The target is holo-[acyl-carrier-protein] synthase from Mycobacteriales.

Target sequence: MNRVGIDIAEVARVEESLALFGPRFTTRVFTSREIDDCAGDARRLTARWAAKEAAVKALRLGPDVPTPPREAEVVGTPHGPELRLHGGLAAHARRQGWIRAELSLTHTDASAAAVVLAELAEPDPGR

Starting minibinder sequence: EIIIKGYKAKQKLEKLGSFGIFFLVLRDKNGNVIFDEDFDLVGMNEKEKKEKEKELKKELEKVLPDNEELISKILAEFKKLVK

Folding the sequences together gives this model.
Amino acid sequence: MNRVGIDIAEVARVEESLALFGPRFTTRVFTSREIDDCAGDARRLTARWAAKEAAVKALRLGPDVPTPPREAEVVGTPHGPELRLHGGLAAHARRQGWIRAELSLTHTDASAAAVVLAELAEPDPGR
Amino acid sequence: EIIIKGYKAKQKLEKLGSFGIFFLVLRDKNGNVIFDEDFDLVGMNEKEKKEKEKELKKELEKVLPDNEELISKILAEFKKLVK
Repeated sequence: MNRVGIDIAEVARVEESLALFGPRFTTRVFTSREIDDCAGDARRLTARWAAKEAAVKALRLGPDVPTPPREAEVVGTPHGPELRLHGGLAAHARRQGWIRAELSLTHTDASAAAVVLAELAEPDPGR
Repeated sequence: EIIIKGYKAKQKLEKLGSFGIFFLVLRDKNGNVIFDEDFDLVGMNEKEKKEKEKELKKELEKVLPDNEELISKILAEFKKLVK
């Protein structure tokens, strides 16, 4: 079984938050790894924002379930960006039977998009 | 952006799923920052939301003693975001 999440975000919105709030904004939303990987590039930060939204959408959590954005981390690798779930989001993914999640990102000067495709194990009636 | 008596307030809610952080920056007539705070709204019950609103009002009164209209508009936006 597969689950998918997709999101499109505007670079100008992230640029506004950076200009207004600076590190106060970035440290609340992104991990230190993500900040370093993006090297101050608002387009790349916007892609990470879109990835976090896509991951949360793929998890299909109820409206009262906390979704801390730093728990959906995007890590740069030699083979492209990868999604790493942590904390409560990781626990939700495990309970749902997520065995693998794939991530793809793209951006222009104006927009960024992300897609998360999760592969789920078949439901176990005992769990 | 709210502008009253030459004072400027910029506020923004950053939301992702159920995550919410309210950011607020106030500038005086000369453009100097006189208030720059953010508030984590995730997981707050009604009592905690009301306590945060009271705290924000007290802080704003310290930096905006003569601008009750601006304080009221900031608090109205905050209430909208936490309801």

All structures and binding outcomes here are computed predictions, with no measured affinities behind them.

The first candidate made the binder edits p.Lys10His+p.Glu14Trp, and predicted affinity rose sharply. On the binder's second strand, Trp14 kept the glutamate's hydrogen bond to target Ser17 and its contacts with Phe25 and Trp49, while also reaching Arg13 and Val14. Binder His10 lay against target Leu20 as the lysine had. Better filling of an aromatic patch is the likelier cause, though neither edit was tested alone. This candidate became the template, the design on which further edits were made.

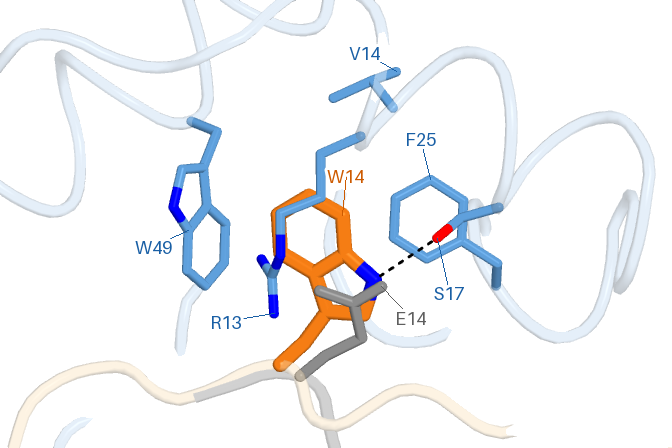
The p.Glu14Trp edit, old side chain in gray and new in orange, with target Arg13, Val14, Ser17, Phe25 and Trp49 in blue. Here and below, any dashes link polar atoms that lie close in one sampled model; the text follows the consensus of the predictions, so the two can differ.

With p.Ile21Tyr+p.Asp40Tyr, predicted affinity fell steeply. Binder Tyr21 stayed against target Arg28 and added Pro69, while binder position 40 traded its salt bridge to Arg28 for contacts with target Pro66 and Thr67. The bulky rings may have fitted poorly here, and neither was kept.

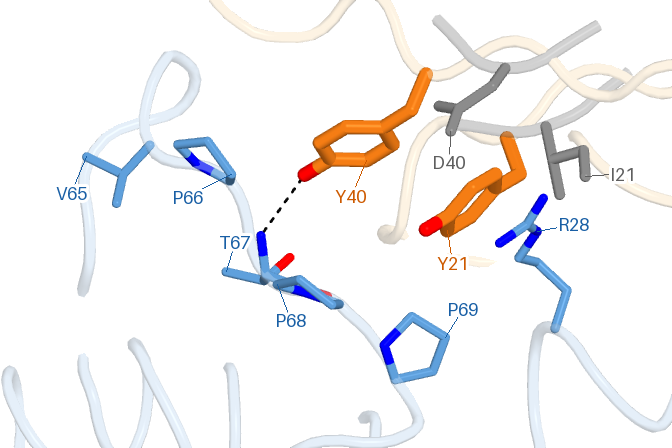
The p.Ile21Tyr+p.Asp40Tyr edits with target Arg28 and Val65 to Pro69.

The candidate p.Lys12Glu+p.Lys15Ala+p.Leu16Ile brought a large fall in predicted affinity and was dropped. Binder Glu12 paired with target Arg13, but put a like charge beside Glu16, the lysine's former salt-bridge partner. Binder Ile16 lost the leucine's contact with target Pro69, and position 15 remained peripheral. Repulsion and the altered branching could both have contributed.

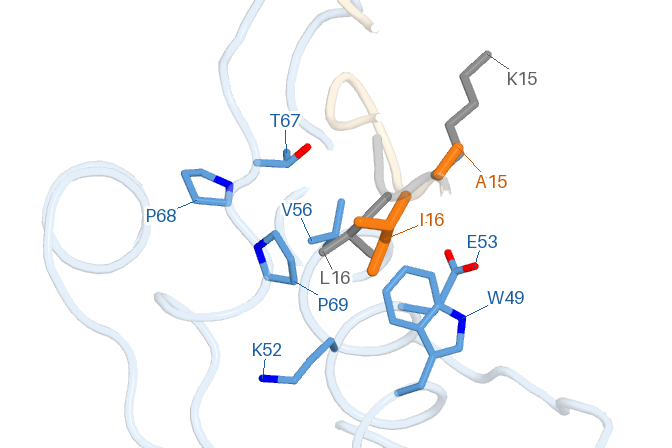
The p.Lys15Ala+p.Leu16Ile edits near target Trp49, Glu53, Val56 and Pro69.

After p.Lys12Ala+p.Trp14Leu+p.Phe19Ser, predicted affinity fell, so the template stood. Binder Ala12 could not pair with target Glu16, and binder Leu14 gained target Val29 but gave up Arg13, Val14 and Ser17. These losses apparently outweighed the new hydrogen bonds from binder Ser19 to target Thr67.

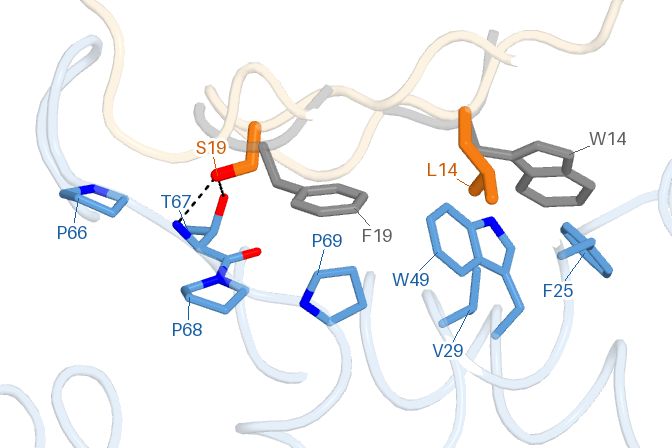
The p.Trp14Leu+p.Phe19Ser edits with target Phe25, Val29, Trp49 and Thr67.

For p.Trp14Phe+p.Leu24Val, predicted affinity fell and the edits were discarded. The smaller ring of binder Phe14 no longer reached target Val14 or Trp49, and it lacked the indole nitrogen needed to hydrogen-bond with Ser17. Binder position 24 hardly met the target either way, although an effect on the fold is possible.

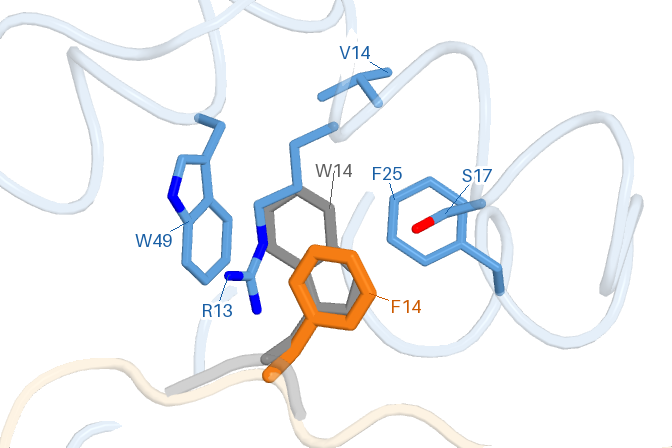
The p.Trp14Phe edit among target Arg13, Val14, Ser17, Phe25 and Trp49.

Next came p.Gly17Ala+p.Leu24Ile+p.Asp36Leu, for which predicted affinity fell far below the template's. No reliable complex was modelled, leaving the cause uncertain. Leucine could not reproduce binder Asp36's salt bridge to target Arg24, and replacing Gly17 may have strained the binder's loop.

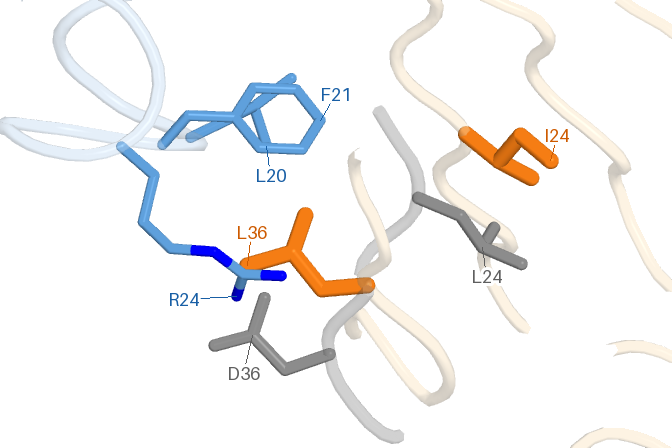
The p.Leu24Ile+p.Asp36Leu edits with target Leu20, Phe21 and Arg24.

The edits p.Lys12Leu+p.Leu16Thr+p.Ser18Leu lowered predicted affinity greatly and were not retained. Binder Thr16 hydrogen-bonded to target Glu53 but lost the leucine's contacts with Lys52, Val56 and Pro69 and its backbone bond to Thr67. Binder Leu12 lacked the salt bridge to target Glu16, and binder Leu18 exchanged a hydrogen bond to target Val65 for contact with Glu53 and Val56. The whole binder shifted, suggesting a lost anchor.

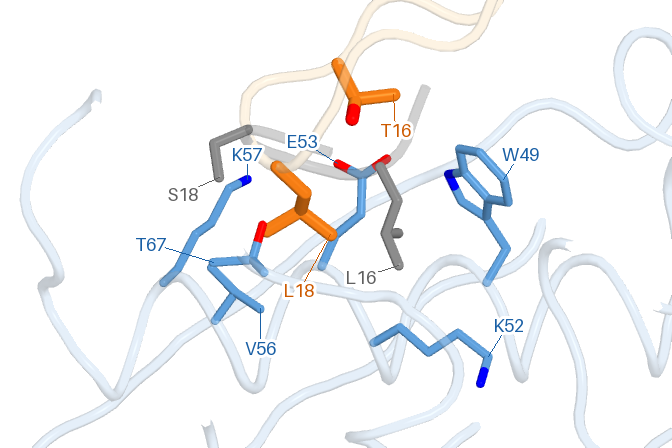
The p.Leu16Thr+p.Ser18Leu edits, with the old binder laid onto the new pose, near target Trp49, Glu53, Val56 and Thr67.

With p.Leu16Ser+p.Ile21Tyr+p.Glu37Arg, predicted affinity fell heavily, and the template stayed. The binder could not be placed with any certainty. A small, polar serine would plausibly leave empty the space that binder Leu16 had filled among target Trp49, Val56 and Pro69, but the other edits may share the blame.

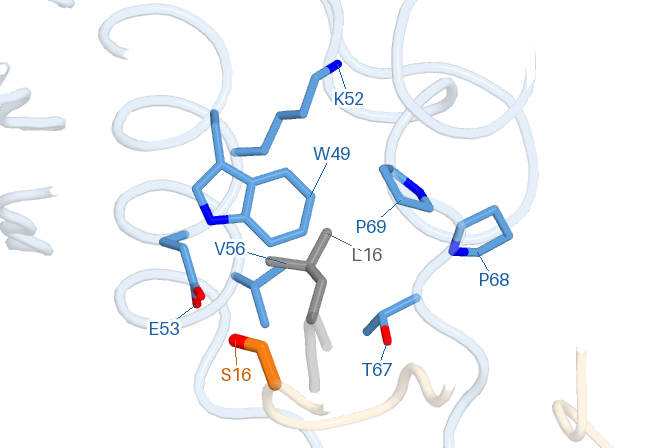
The p.Leu16Ser edit, laid onto the template's pose, with target Trp49, Val56 and Pro69.

The candidate p.Lys12His+p.Asp40Ala left predicted affinity about level and was not adopted. Binder His12 replaced the salt bridge to target Glu16 with hydrogen bonds to Glu16 and Ser17, while binder Ala40 only grazed target Arg28. Either the old salt bridges mattered little or the new bonds compensated for them.

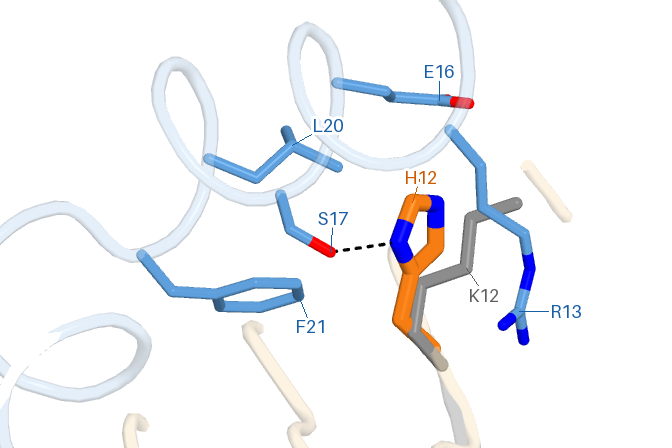
The p.Lys12His edit beside target Glu16, Ser17 and Phe21.

Under p.Leu13Tyr+p.Lys15Pro+p.Asp38Glu, predicted affinity fell, and the candidate was set aside. Binder Tyr13 kept the backbone bond to target Arg13, and binder Glu38 kept the salt bridges to target Arg24 and Arg28. Beyond a hydrogen bond lost between binder Ser18 and target Thr67, the contacts explain little. Proline, which has no backbone amide hydrogen, may have disturbed the second strand.

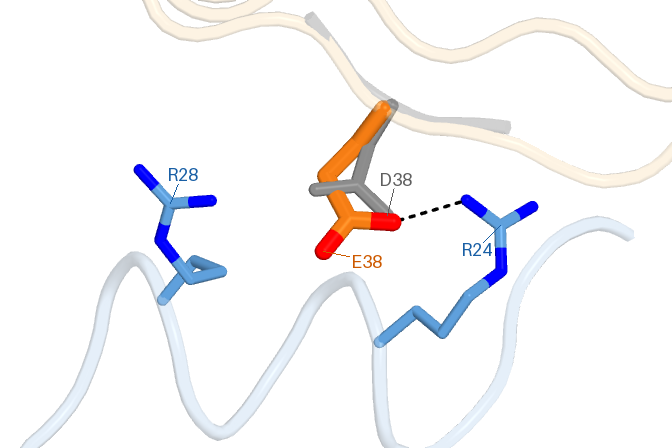
The p.Asp38Glu edit with target Arg24 and Arg28.

The combination p.Gly17Leu+p.Ser18Trp+p.Asp40Val lowered predicted affinity and went no further. In the binder's loop, Leu17 rested on target Val56 and Thr67, and Trp18 spread along target Gly62 to Val65. The added contact apparently did not offset losing the backbone bond from binder Phe19 to target Thr67 and the salt bridge from binder Asp40 to target Arg28.

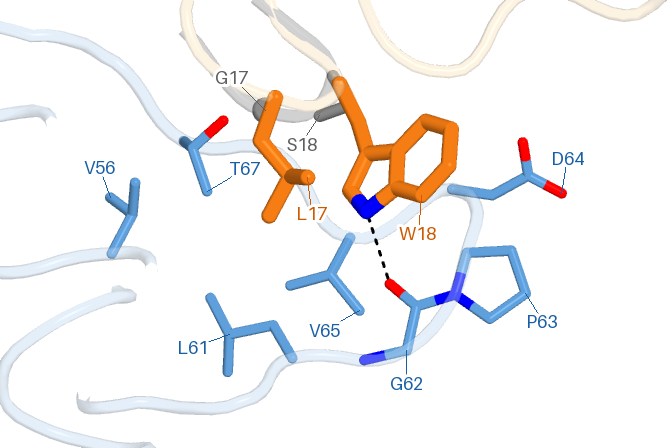
The p.Gly17Leu+p.Ser18Trp edits near target Val56, Leu61 to Val65, and Thr67.

With p.Phe19Met+p.Phe23Lys, the fall in predicted affinity was large, and both edits were dropped. No dependable binding mode emerged. In the template's third strand, Phe19 had touched target Pro69, and Phe23 had nestled among target Phe21, Arg24, Phe25 and Arg28. Lysine at position 23 would bring positive charge close to those arginines, a likely but unisolated cause.

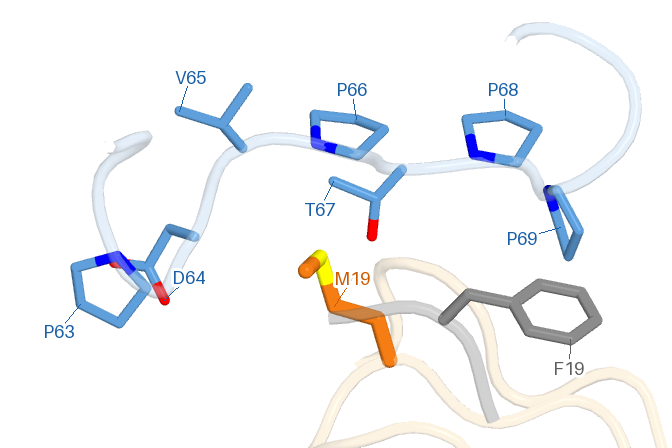
The p.Phe19Met edit, laid onto the template's pose, with target Pro63 to Pro69.

For p.Leu13Val+p.Leu16Phe+p.Gly17Ala, predicted affinity fell sharply, leaving the template in place. Binder Val13 kept its backbone bond to target Arg13. Binder Phe16 met the same side chains as leucine but lost the backbone bond to target Thr67, which binder Ala17 now touched. Extra bulk may have pushed the backbones out of alignment.

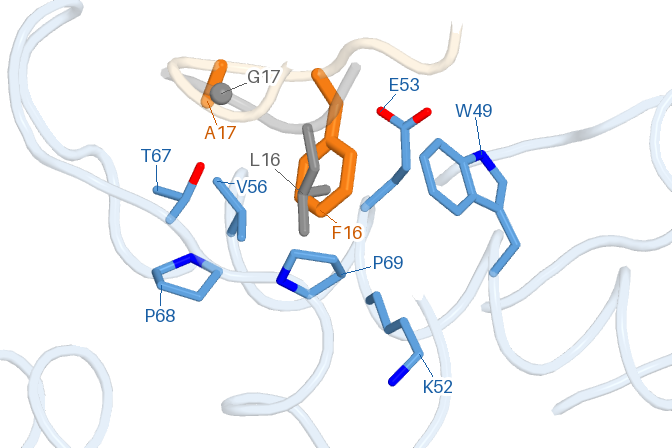
The p.Leu16Phe+p.Gly17Ala edits among target Trp49, Val56, Thr67 and Pro69.

With p.Ser18Asn+p.Asp38Gly+p.Lys62Glu, predicted affinity rose greatly, making this candidate the template. Binder Asn18 hydrogen-bonded to the backbone of target Pro63 instead of Val65, while keeping its own backbone bond to Thr67. On the binder's fourth strand, Gly38 traded salt bridges with target Arg24 and Arg28 for a backbone bond to Arg28, and binder Ile21 reached target Val29, suggesting a closer fit. Glu62, in the binder's helix, made no consistent contact. No edit can be credited alone.

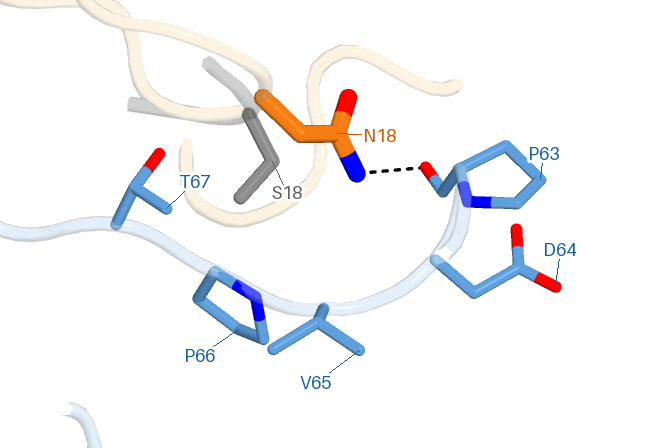
The p.Ser18Asn edit alongside target Pro63 to Thr67.

After p.Trp14Phe+p.Asp36Glu+p.Gly38Asp, predicted affinity was essentially unchanged, and the template was retained. Binder Phe14 again lost target Val14 and the hydrogen bond to Ser17, but this time kept Trp49. Binder Glu36 still paired with target Arg24, and binder Asp38 regained its salt bridges to target Arg24 and Arg28. Gains and losses may have cancelled, and glycine at position 38 did not appear essential.

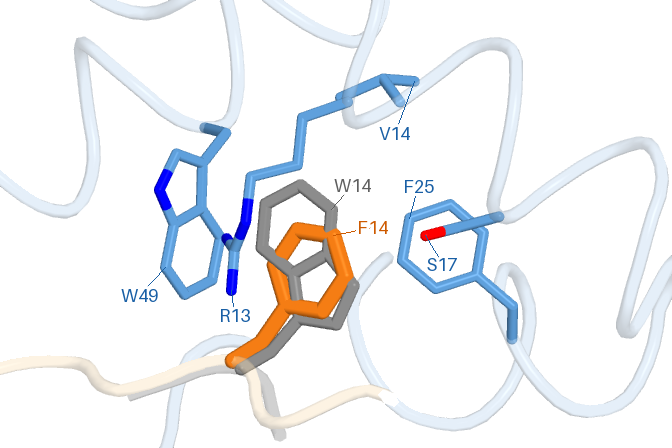
The p.Trp14Phe edit with target Arg13, Val14, Ser17, Phe25 and Trp49.

The candidate p.Lys15Arg+p.Leu16His+p.Asn18Leu showed a steep fall in predicted affinity and was discarded. Its modelled placement was too uncertain to interpret. Polar histidine may suit binder Leu16's niche poorly, and leucine could not supply binder Asn18's side-chain hydrogen bond to the target's loop.

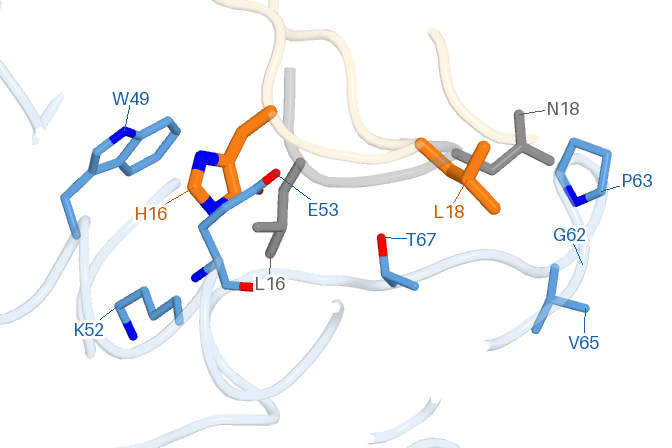
The p.Leu16His+p.Asn18Leu edits near target Trp49, Glu53, Pro63 and Thr67.

With p.Phe19Ser+p.Asp36Asn+p.Val42Pro, predicted affinity rose, and the edits were kept. Binder Ser19 exchanged the ring's contacts with target Pro68 and Pro69 for hydrogen bonds to Thr67's backbone and side chain. Binder Asn36 bonded to the backbone of target Phe21, while binder Glu37 took over the salt bridge to target Arg24. Binder Pro42 only brushed target Pro66, where valine had rested. The new hydrogen bonds plausibly helped, although Ser19 had earlier appeared in a candidate that fared worse.

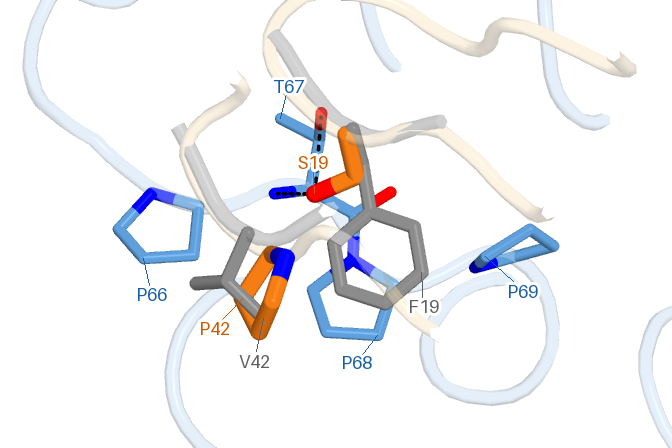
The p.Phe19Ser+p.Val42Pro edits with target Pro66 to Pro69.

That candidate was the best overall, with predicted affinity far above the start's. It carried p.Lys10His+p.Glu14Trp+p.Ser18Asn+p.Phe19Ser+p.Asp36Asn+p.Asp38Gly+p.Val42Pro+p.Lys62Glu.

Final sequence: EIIIKGYKAHQKLWKLGNSGIFFLVLRDKNGNVIFNEGFDLPGMNEKEKKEKEKELKKELEEVLPDNEELISKILAEFKKLVK

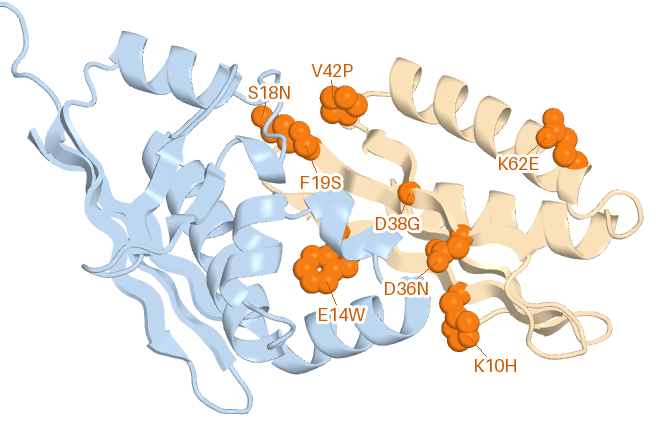
The final complex, target in pale blue and binder in pale orange, with side chains that differ from the start as orange spheres.

Against this target, the predictions favored a hydrophobic center with hydrogen-bonding edges, though edits always came in groups and individual roles are inferred. At the center, they favored tryptophan at binder position 14 against target Ser17, Phe25 and Trp49, leucine at 16 among target Trp49, Val56 and Pro69, and phenylalanine at 23 against target Phe21 and Phe25. At the edges, they favored small polar side chains at binder positions 18 and 19, bonding to the target loop around Thr67, and backbone bonds or acidic side chains from binder positions 36 to 40, facing target Arg24 and Arg28. Lysine or histidine at binder position 12 appeared to suit target Glu16. The binder edits to avoid were any replacement of Leu16, side chains in place of Gly17, tyrosine at 21 and lysine at 23, all of which appeared only in candidates whose predicted affinity fell.